# Designing a minibinder for a Streptomyces HEAT repeat protein

The starting design is a helical minibinder of 65 residues that rests mainly its third and fourth helices against the target, a HEAT repeat domain-containing protein from Streptomyces.

Target sequence: MTEIRMAFTSDVDFELLLQHGRNEGWTAETTGESPIPSGEAAEDGAYFFSWRLDQGGSGRFVDDEVTEVKFFVFSGEVKTSTITRFRQSFPTATYKEFLDRVANDVPHEDQDRALEMIGAIAPRTYTDAVYEFVSRGLDGDTASVRTAAISAVMQLSWREFREPLKRVADHDPDPNNRAYATNTLYSLPQG

Starting binder: EVEEILKYLFDDYGVEIFFKYIKKFFEKNGFNPEEMEEFLQNLPKMSEKQLKKFIRQFIYQVLFQ

Modelled complex:
């Protein structure tokens, strides 16, 4: 198993998360470097917190303040029982569970959050179902939904998104989206 | 003007880091001066929320991938 990502579906009490790690015998690590330059984030709060698990795997809590998504990543050698106990204590959804739920009648205002969440928790490797979901968002009814789809494209960084993203860059009626898509396209890997 | 927007969102050190990584990114991928200029000119054309998302994800991918 290389990686399992899951979104928290309810409020996260970070102290309870730390307590869970202690109860499980996880070794806390110093927080890794923030993806945002640290000079501005002088306050406190790690934007993520990592543990080493007993079997050589790792766990990472991420609180993405910009996308407003909180998620957890298990990586490497992690037993299924460890993941099961974690999920018994903390309500979470995998990307498959989330896509299944979204297939049932999601309101317009929730589509933005769904796209941001999929960007955070989908596998980092190409996946047809995720590609179809995000591509539909790129053709969404509102500028806000299309913005969230561009954000998901940026997070996934799949070259397969180049063609639909170029349509947004060239033709989206919202000039903010055209600029955002253009620069996101520049940052995608070449074919 | 682009620098002023970035300084509002980030401190001076963060702005320096961002431009350093963009320059390296463009050199690595062989972008010509016109492409670099378009990239920079698009930054203020994004909404503030879009720009924050773009900058954060760009730095994250460049630094931690």
């Amino acid at each position: 198993m290389t990686e399992i990502r899951m979104a928290f579906t309810s409020d996260v009490d970070f102290e309870l998360l730390l307590q869970h790690g202690r109860n499980e015998g996880w070794t806390a690590e110093t927080t890794g470097e923030s993806p945002i330059p640290s000079g501005e984030a002088a306050e406190d709060g790690a934007y993520f917190f990592s543990w080493r698990l007993d079997q050589g795997g790792s766990g990472r809590f991420v609180d993405d303040e910009v996308t407003e998504v909180k998620f957890f990543v298990f990586s490497g050698e992690v037993k299924t029982s460890t993941i099961t106990r974690f999920r018994q204590s903390f309500p979470t959804a995998t990307y498959k569970e989330f896509l299944d739920r979204v297939a049932n009648d999601v309101p317009h205002e929730d589509q933005d959050r769904a796209l941001e969440m999929i960007g955070a928790i989908a596998p980092r490797t190409y996946t047809d179902a995720v590609y179809e979901f995000v591509s539909r968002g790129l053709d969404g009814d509102t500028a806000s939904v299309r913005t969230a789809a561009i954000s998901a494209v940026m997070q996934l960084s799949w070259r397969e998104f180049r063609e639909p993203l170029k349509r947004v860059a060239d033709h989206d009626p919202d000039p903010n989206n055209r600029a955002y898509a253009t620069n996101t396209l520049y940052s995608l890997p070449q074919g | 003007e682009v620098e002023e927007i970035l300084k509002y969102l980030f401190d001076d050190y963060g702005v320096e880091i961002f431009f350093k990584y963009i320059k390296k990114f463009f050199e690595k991928n062989g972008f010509n001066p016109e492409e670099m200029e378009e990239f920079l000119q698009n930054l203020p054309k994004m909404s503030e929320k879009q720009l924050k998302k773009f900058i954060r994800q760009f730095i994250y991918q460049v630094l931690f991938q």

Binder helix 3 lies along the target helix bearing A179, N183 and Y186. Binder helix 4 spans target Y180, M154 and V66 and forms salt bridges to target D64 and E116.

Every structure and binding verdict here comes from computation rather than experiment. Each round mutates the baseline, meaning the best design so far.

## Round 1

Problem: Binder K53, in helix 4, touches target V66 and forms a salt bridge with E116. What does K53F do?

Solution: The modelled interface improves, and K53F joins the baseline. The binder shifts, setting the ring against target V66, T67, S151 and Q155, while binder K49 takes over the bridge to E116. The gain probably comes from covering more surface while keeping a charge pair.

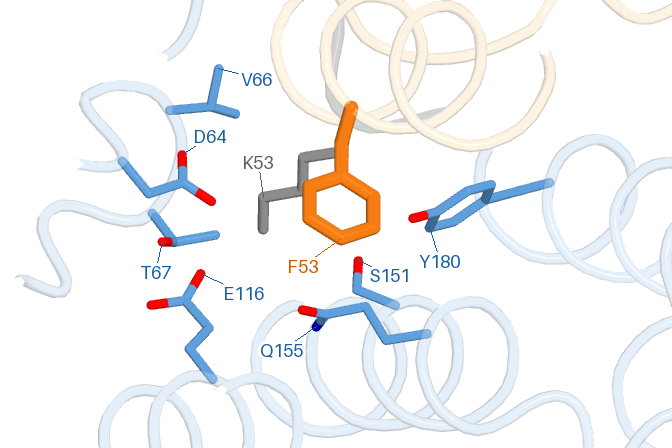
K53F, with the old side chain gray, the new one orange and target residues blue, including V66, T67, E116, S151 and Q155. Each close-up shows one of several predicted models, with close polar atoms joined by dashes; the discussion ignores those that don't recur across predictions.

## Round 2

Problem: Binder F39, in helix 3, rests against target N183 and Y186, and its backbone hydrogen-bonds to N183. How does F39H fare?

Solution: It is predicted to bind far more weakly, so the baseline stands. Histidine keeps the same partners, but its smaller, more polar ring may fill this space poorly.

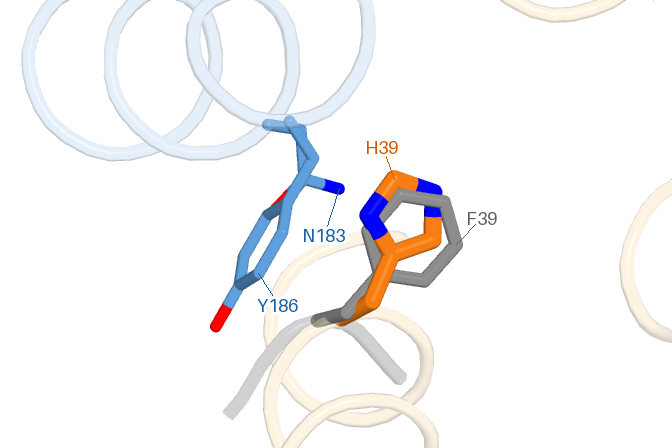
F39H beside target N183 and Y186.

## Round 3

Problem: Binder F53 covers target V66, T67, S151 and Q155. Farther along helix 4, Q61 touches target Q155 and hydrogen-bonds to the M154 backbone. What follows from F53V+Q61I?

Solution: Predicted binding is about the same, and neither mutation is kept. Valine reaches only target S151, while isoleucine trades the hydrogen bond for contact with M154. A smaller hydrophobe may suffice at position 53, or the mutations may offset each other.

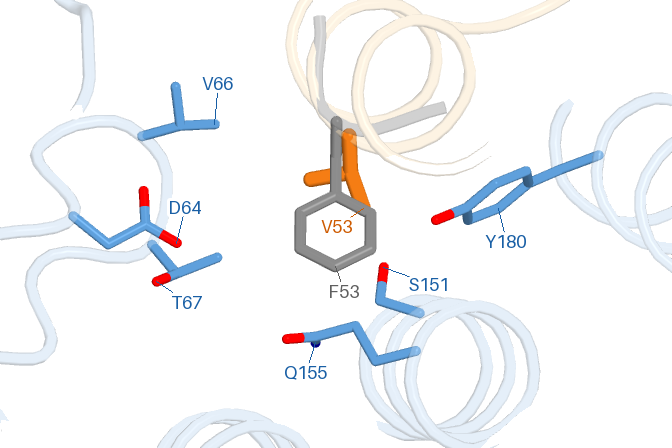
F53V amid target residues including V66, T67, S151 and Q155.

## Round 4

Problem: Binder F26 reaches from helix 2 to target Y186. What happens when F26Y adds a hydroxyl?

Solution: The mutation is computed to be unfavorable and is dropped. The tyrosine has no stable contact with the target, perhaps because its hydroxyl is hard to accommodate among the rings around target Y186.

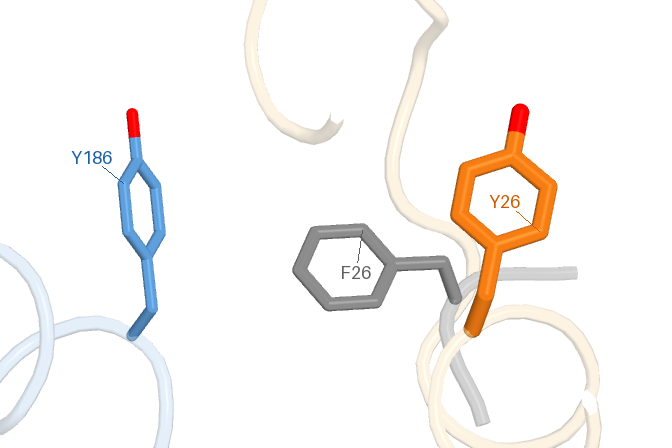
F26Y with target Y186.

## Round 5

Problem: Binder F18, in helix 2, makes no lasting target contact, while K45, in helix 3, hydrogen-bonds through its backbone to target N176. What is the effect of F18L+K45L?

Solution: This design is predicted to bind more tightly and becomes the baseline. L18 stays off the interface and L45 keeps the backbone bond, so the contacts do not explain the gain. Leucine may suit the binder's own helices, but neither mutation can be credited alone.

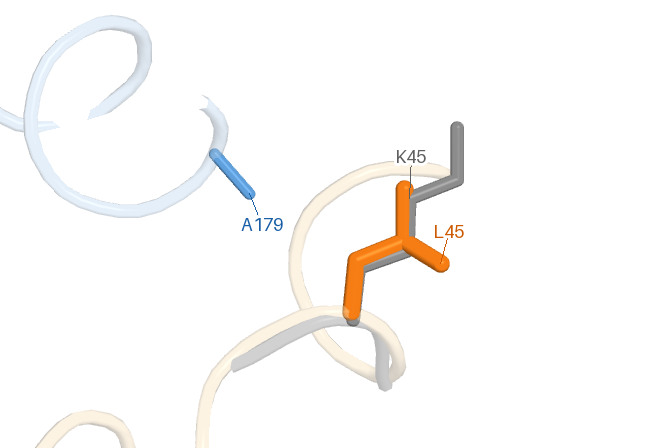
K45L near target A179.

## Round 6

Problem: Binder E27, in helix 2, has no regular partner on the target. Does reversing its charge with E27K matter?

Solution: The modelled interface is about as good as before, and the baseline stays. Lysine also finds no partner, which probably explains the indifference.

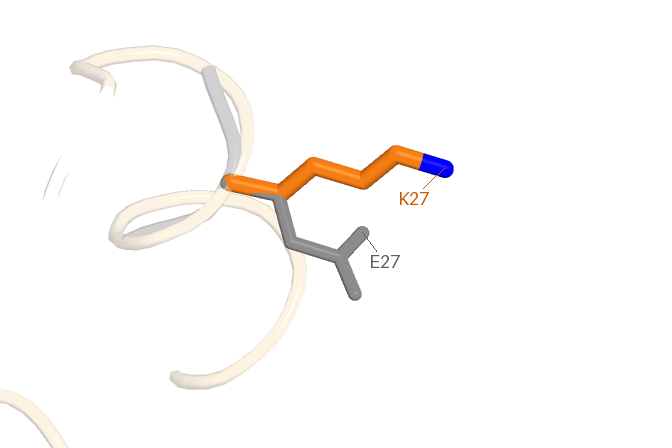
E27K, with no target residue near enough to draw.

## Round 7

Problem: Neighboring binder K28 also sits off the interface. What does removing its charge with K28Q do?

Solution: Predicted binding hardly moves, and K28 is retained. Glutamine likewise stays clear of the target, suggesting that this charge contributes little.

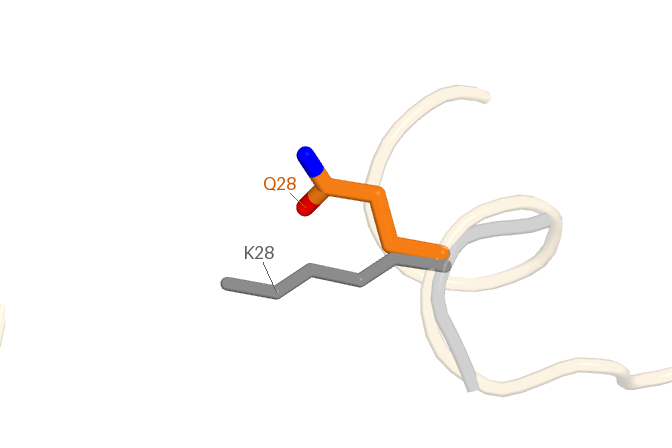
K28Q, with no target residue within drawing range.

## Round 8

Problem: In the baseline, binder loop residue F10 only grazes target I36. How does F10D compare?

Solution: The mutation is computed to be roughly neutral and is not adopted. Aspartate just brushes target A42. The position seems too peripheral for even this sharp chemical change to register.

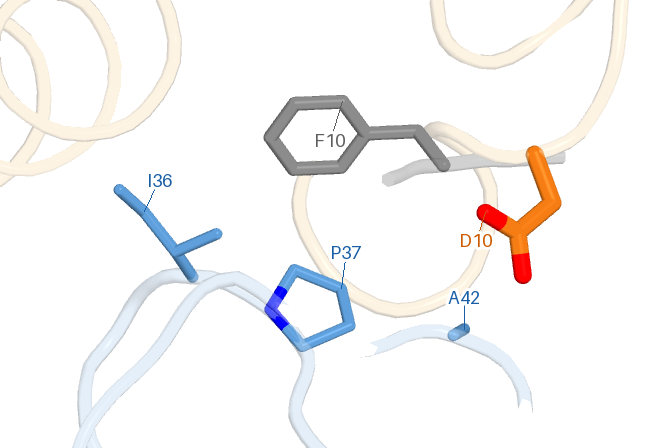
F10D near target I36, P37 and A42.

## Round 9

Problem: Binder F26 and F39 both lean on target Y186, and F39 also meets N183. What comes of F26L+F39L?

Solution: The modelled interface deteriorates, and both phenylalanines stay. L39 preserves the old contacts, but binder L26 and F31 lose touch with target Y186. Leucines may be too small to enclose that tyrosine, though their separate effects are unknown.

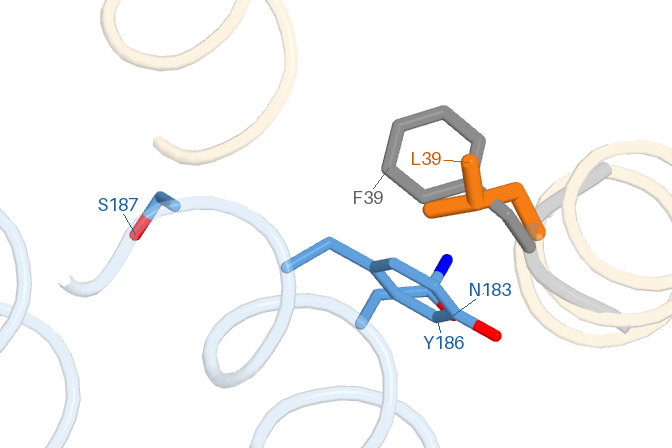
F39L beside target N183, Y186 and S187.

## Round 10

Problem: Binder F25, in helix 2, now makes only glancing contact with target Y186. What does F25N do?

Solution: The design is predicted to bind much worse and is discarded. Asparagine makes no consistent target contact, and over in helix 4, binder F58, Q61 and V62 lose contact with target M154, Q155 and S187, respectively. These distant losses suggest that F25 supports the fold that positions helix 4.

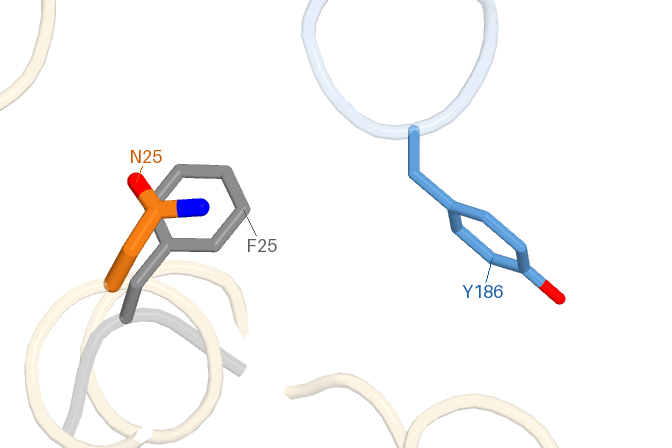
F25N with target Y186.

## Round 11

Problem: Binder N29, in helix 2, skims target Q190, while F39 sits against target N183 and Y186. How does N29K+F39Y fare?

Solution: The pair is computed to be unfavorable and is set aside. Lysine lightly touches target S187 and L188, and tyrosine keeps phenylalanine's partners, but helix 4 loses some packing. The added hydroxyl may fit poorly, although N29K could share the blame.

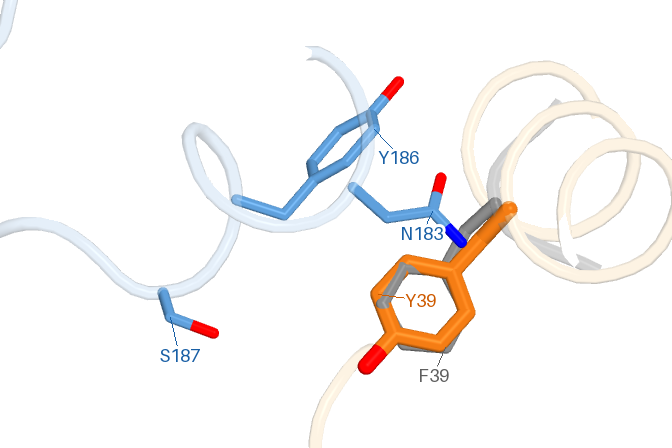
F39Y beside target N183, Y186 and S187.

## Round 12

Problem: Binder L43, in helix 3, scarcely reaches target N183. Binder Q50, in helix 4, hydrogen-bonds to target T147 and N177 and lies against N176 and Y180. What happens with L43P+Q50G?

Solution: Predicted binding is far worse, so the baseline holds. The binder cannot be placed reliably, leaving no new contacts to read. Proline and glycine both tend to destabilize helices, and glycine also removes a hydrogen-bonding side chain, so either could be responsible.

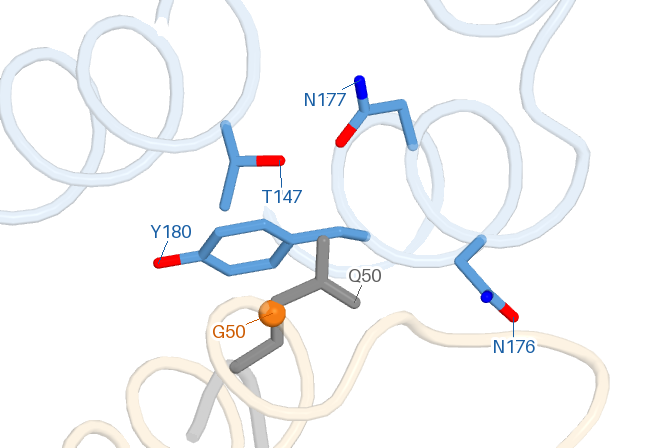
Q50G with target T147, N176, N177 and Y180.

## Round 13

Problem: In binder helix 4, K49 touches target V66 and pairs with E116, while K52 pairs with target D44. What does K49Y+K52W do?

Solution: The modelled interface deteriorates sharply, and the lysines stay. In a shifted pose, tyrosine meets target V66 and T147 and hydrogen-bonds to E116, while tryptophan finds no stable partner. Losing the salt bridges to this acidic surface is a likely cost.

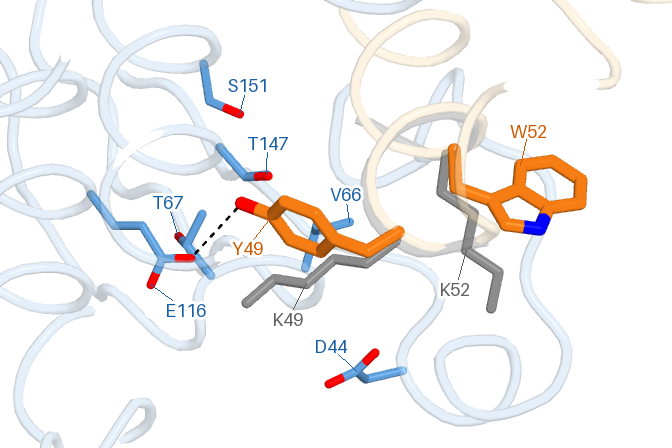
K49Y+K52W among target residues including D44, V66, E116 and T147.

## Round 14

Problem: Binder Y8, in helix 1, is off the interface, whereas F54, in helix 4, nestles against target M154, Y180 and N183. How does Y8N+F54N compare?

Solution: It is predicted to bind far more weakly and is rejected. The binder repositions, and N54 retains only target M154. Asparagine probably leaves a largely hydrophobic site underfilled, though Y8N might also disturb the fold.

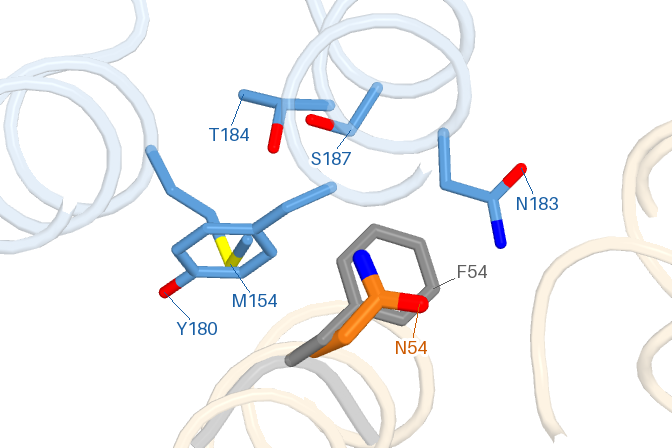
F54N facing target residues including M154, Y180 and N183.

## Round 15

Problem: Binder N29 lies just within reach of target Q190. What follows from adding a negative charge with N29E?

Solution: Computed binding is essentially unchanged, and N29 remains. Glutamate makes the same faint contact, apparently too marginal to matter.

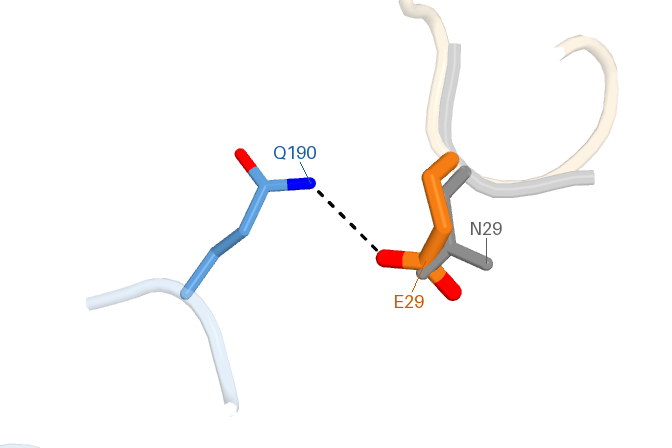
N29E near target Q190.

## Round 16

Problem: Binder loop residue M46 lies across target A179, Y180 and N183. Binder Q61 touches target Q155 and hydrogen-bonds to S157 and the M154 backbone. What is the effect of M46I+Q61W?

Solution: The combination is computed to be strongly unfavorable and is not kept. The pose moves, isoleucine misses target N183, tryptophan holds no lasting contact, and binder Q50 loses its bond to target N177. Since isoleucine at 61 is tolerated alongside F53V, tryptophan's bulk or the branched residue at 46 seems a likelier cause than losing glutamine alone.

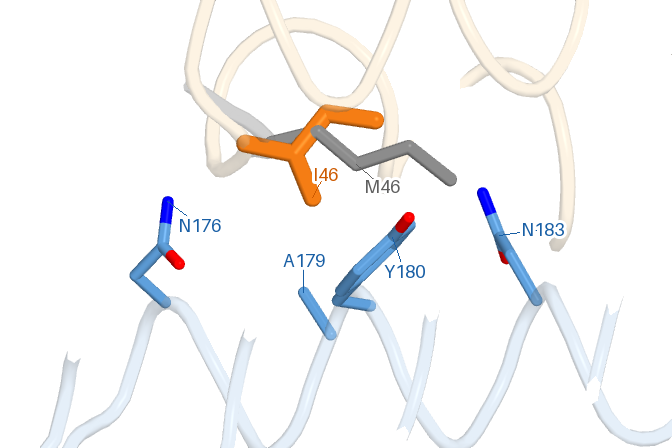
M46I with target N176, A179, Y180 and N183.

## The resulting design

The best design is the baseline from round 5, carrying F18L+K45L+K53F. It is predicted to bind far better than the start, with a confidently modelled interface.

Final binder: EVEEILKYLFDDYGVEILFKYIKKFFEKNGFNPEEMEEFLQNLPLMSEKQLKFFIRQFIYQVLFQ

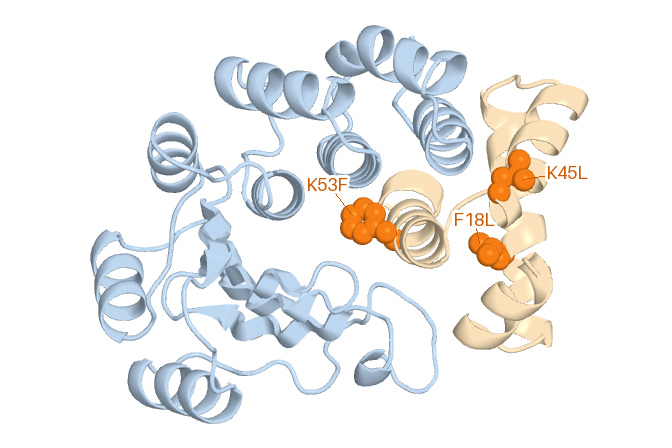
The final complex, with the target pale blue, the binder pale orange and side chains that differ from the start as orange spheres.

## What this target wants

The predictions favor phenylalanines at binder positions 26 and 39, around target Y186, and a hydrophobic residue at 53, where phenylalanine reaches target V66, T67, S151 and Q155. Paired mutations suggest keeping binder M46 and F54 against target Y180 and N183, and support L18 and L45 together.

Around this packing, the favored design places binder K49 and K52 opposite target E116 and D44, with hydrogen bonds from binder N42, Q50 and Q61. N42 is untested, and Q61 appears replaceable in at least one setting. Binder positions 10, 27, 28 and 29 tolerate the single polar substitutions tried, without predicted gain.

The predictions argue against more polar side chains at binder positions 25, 26 and 39, even though F25 hardly meets the target. With less certainty about individual causes, they also disfavor helix breakers at 43 and 50, a small polar residue at 54, and bulky aromatics at 49, 52 and 61.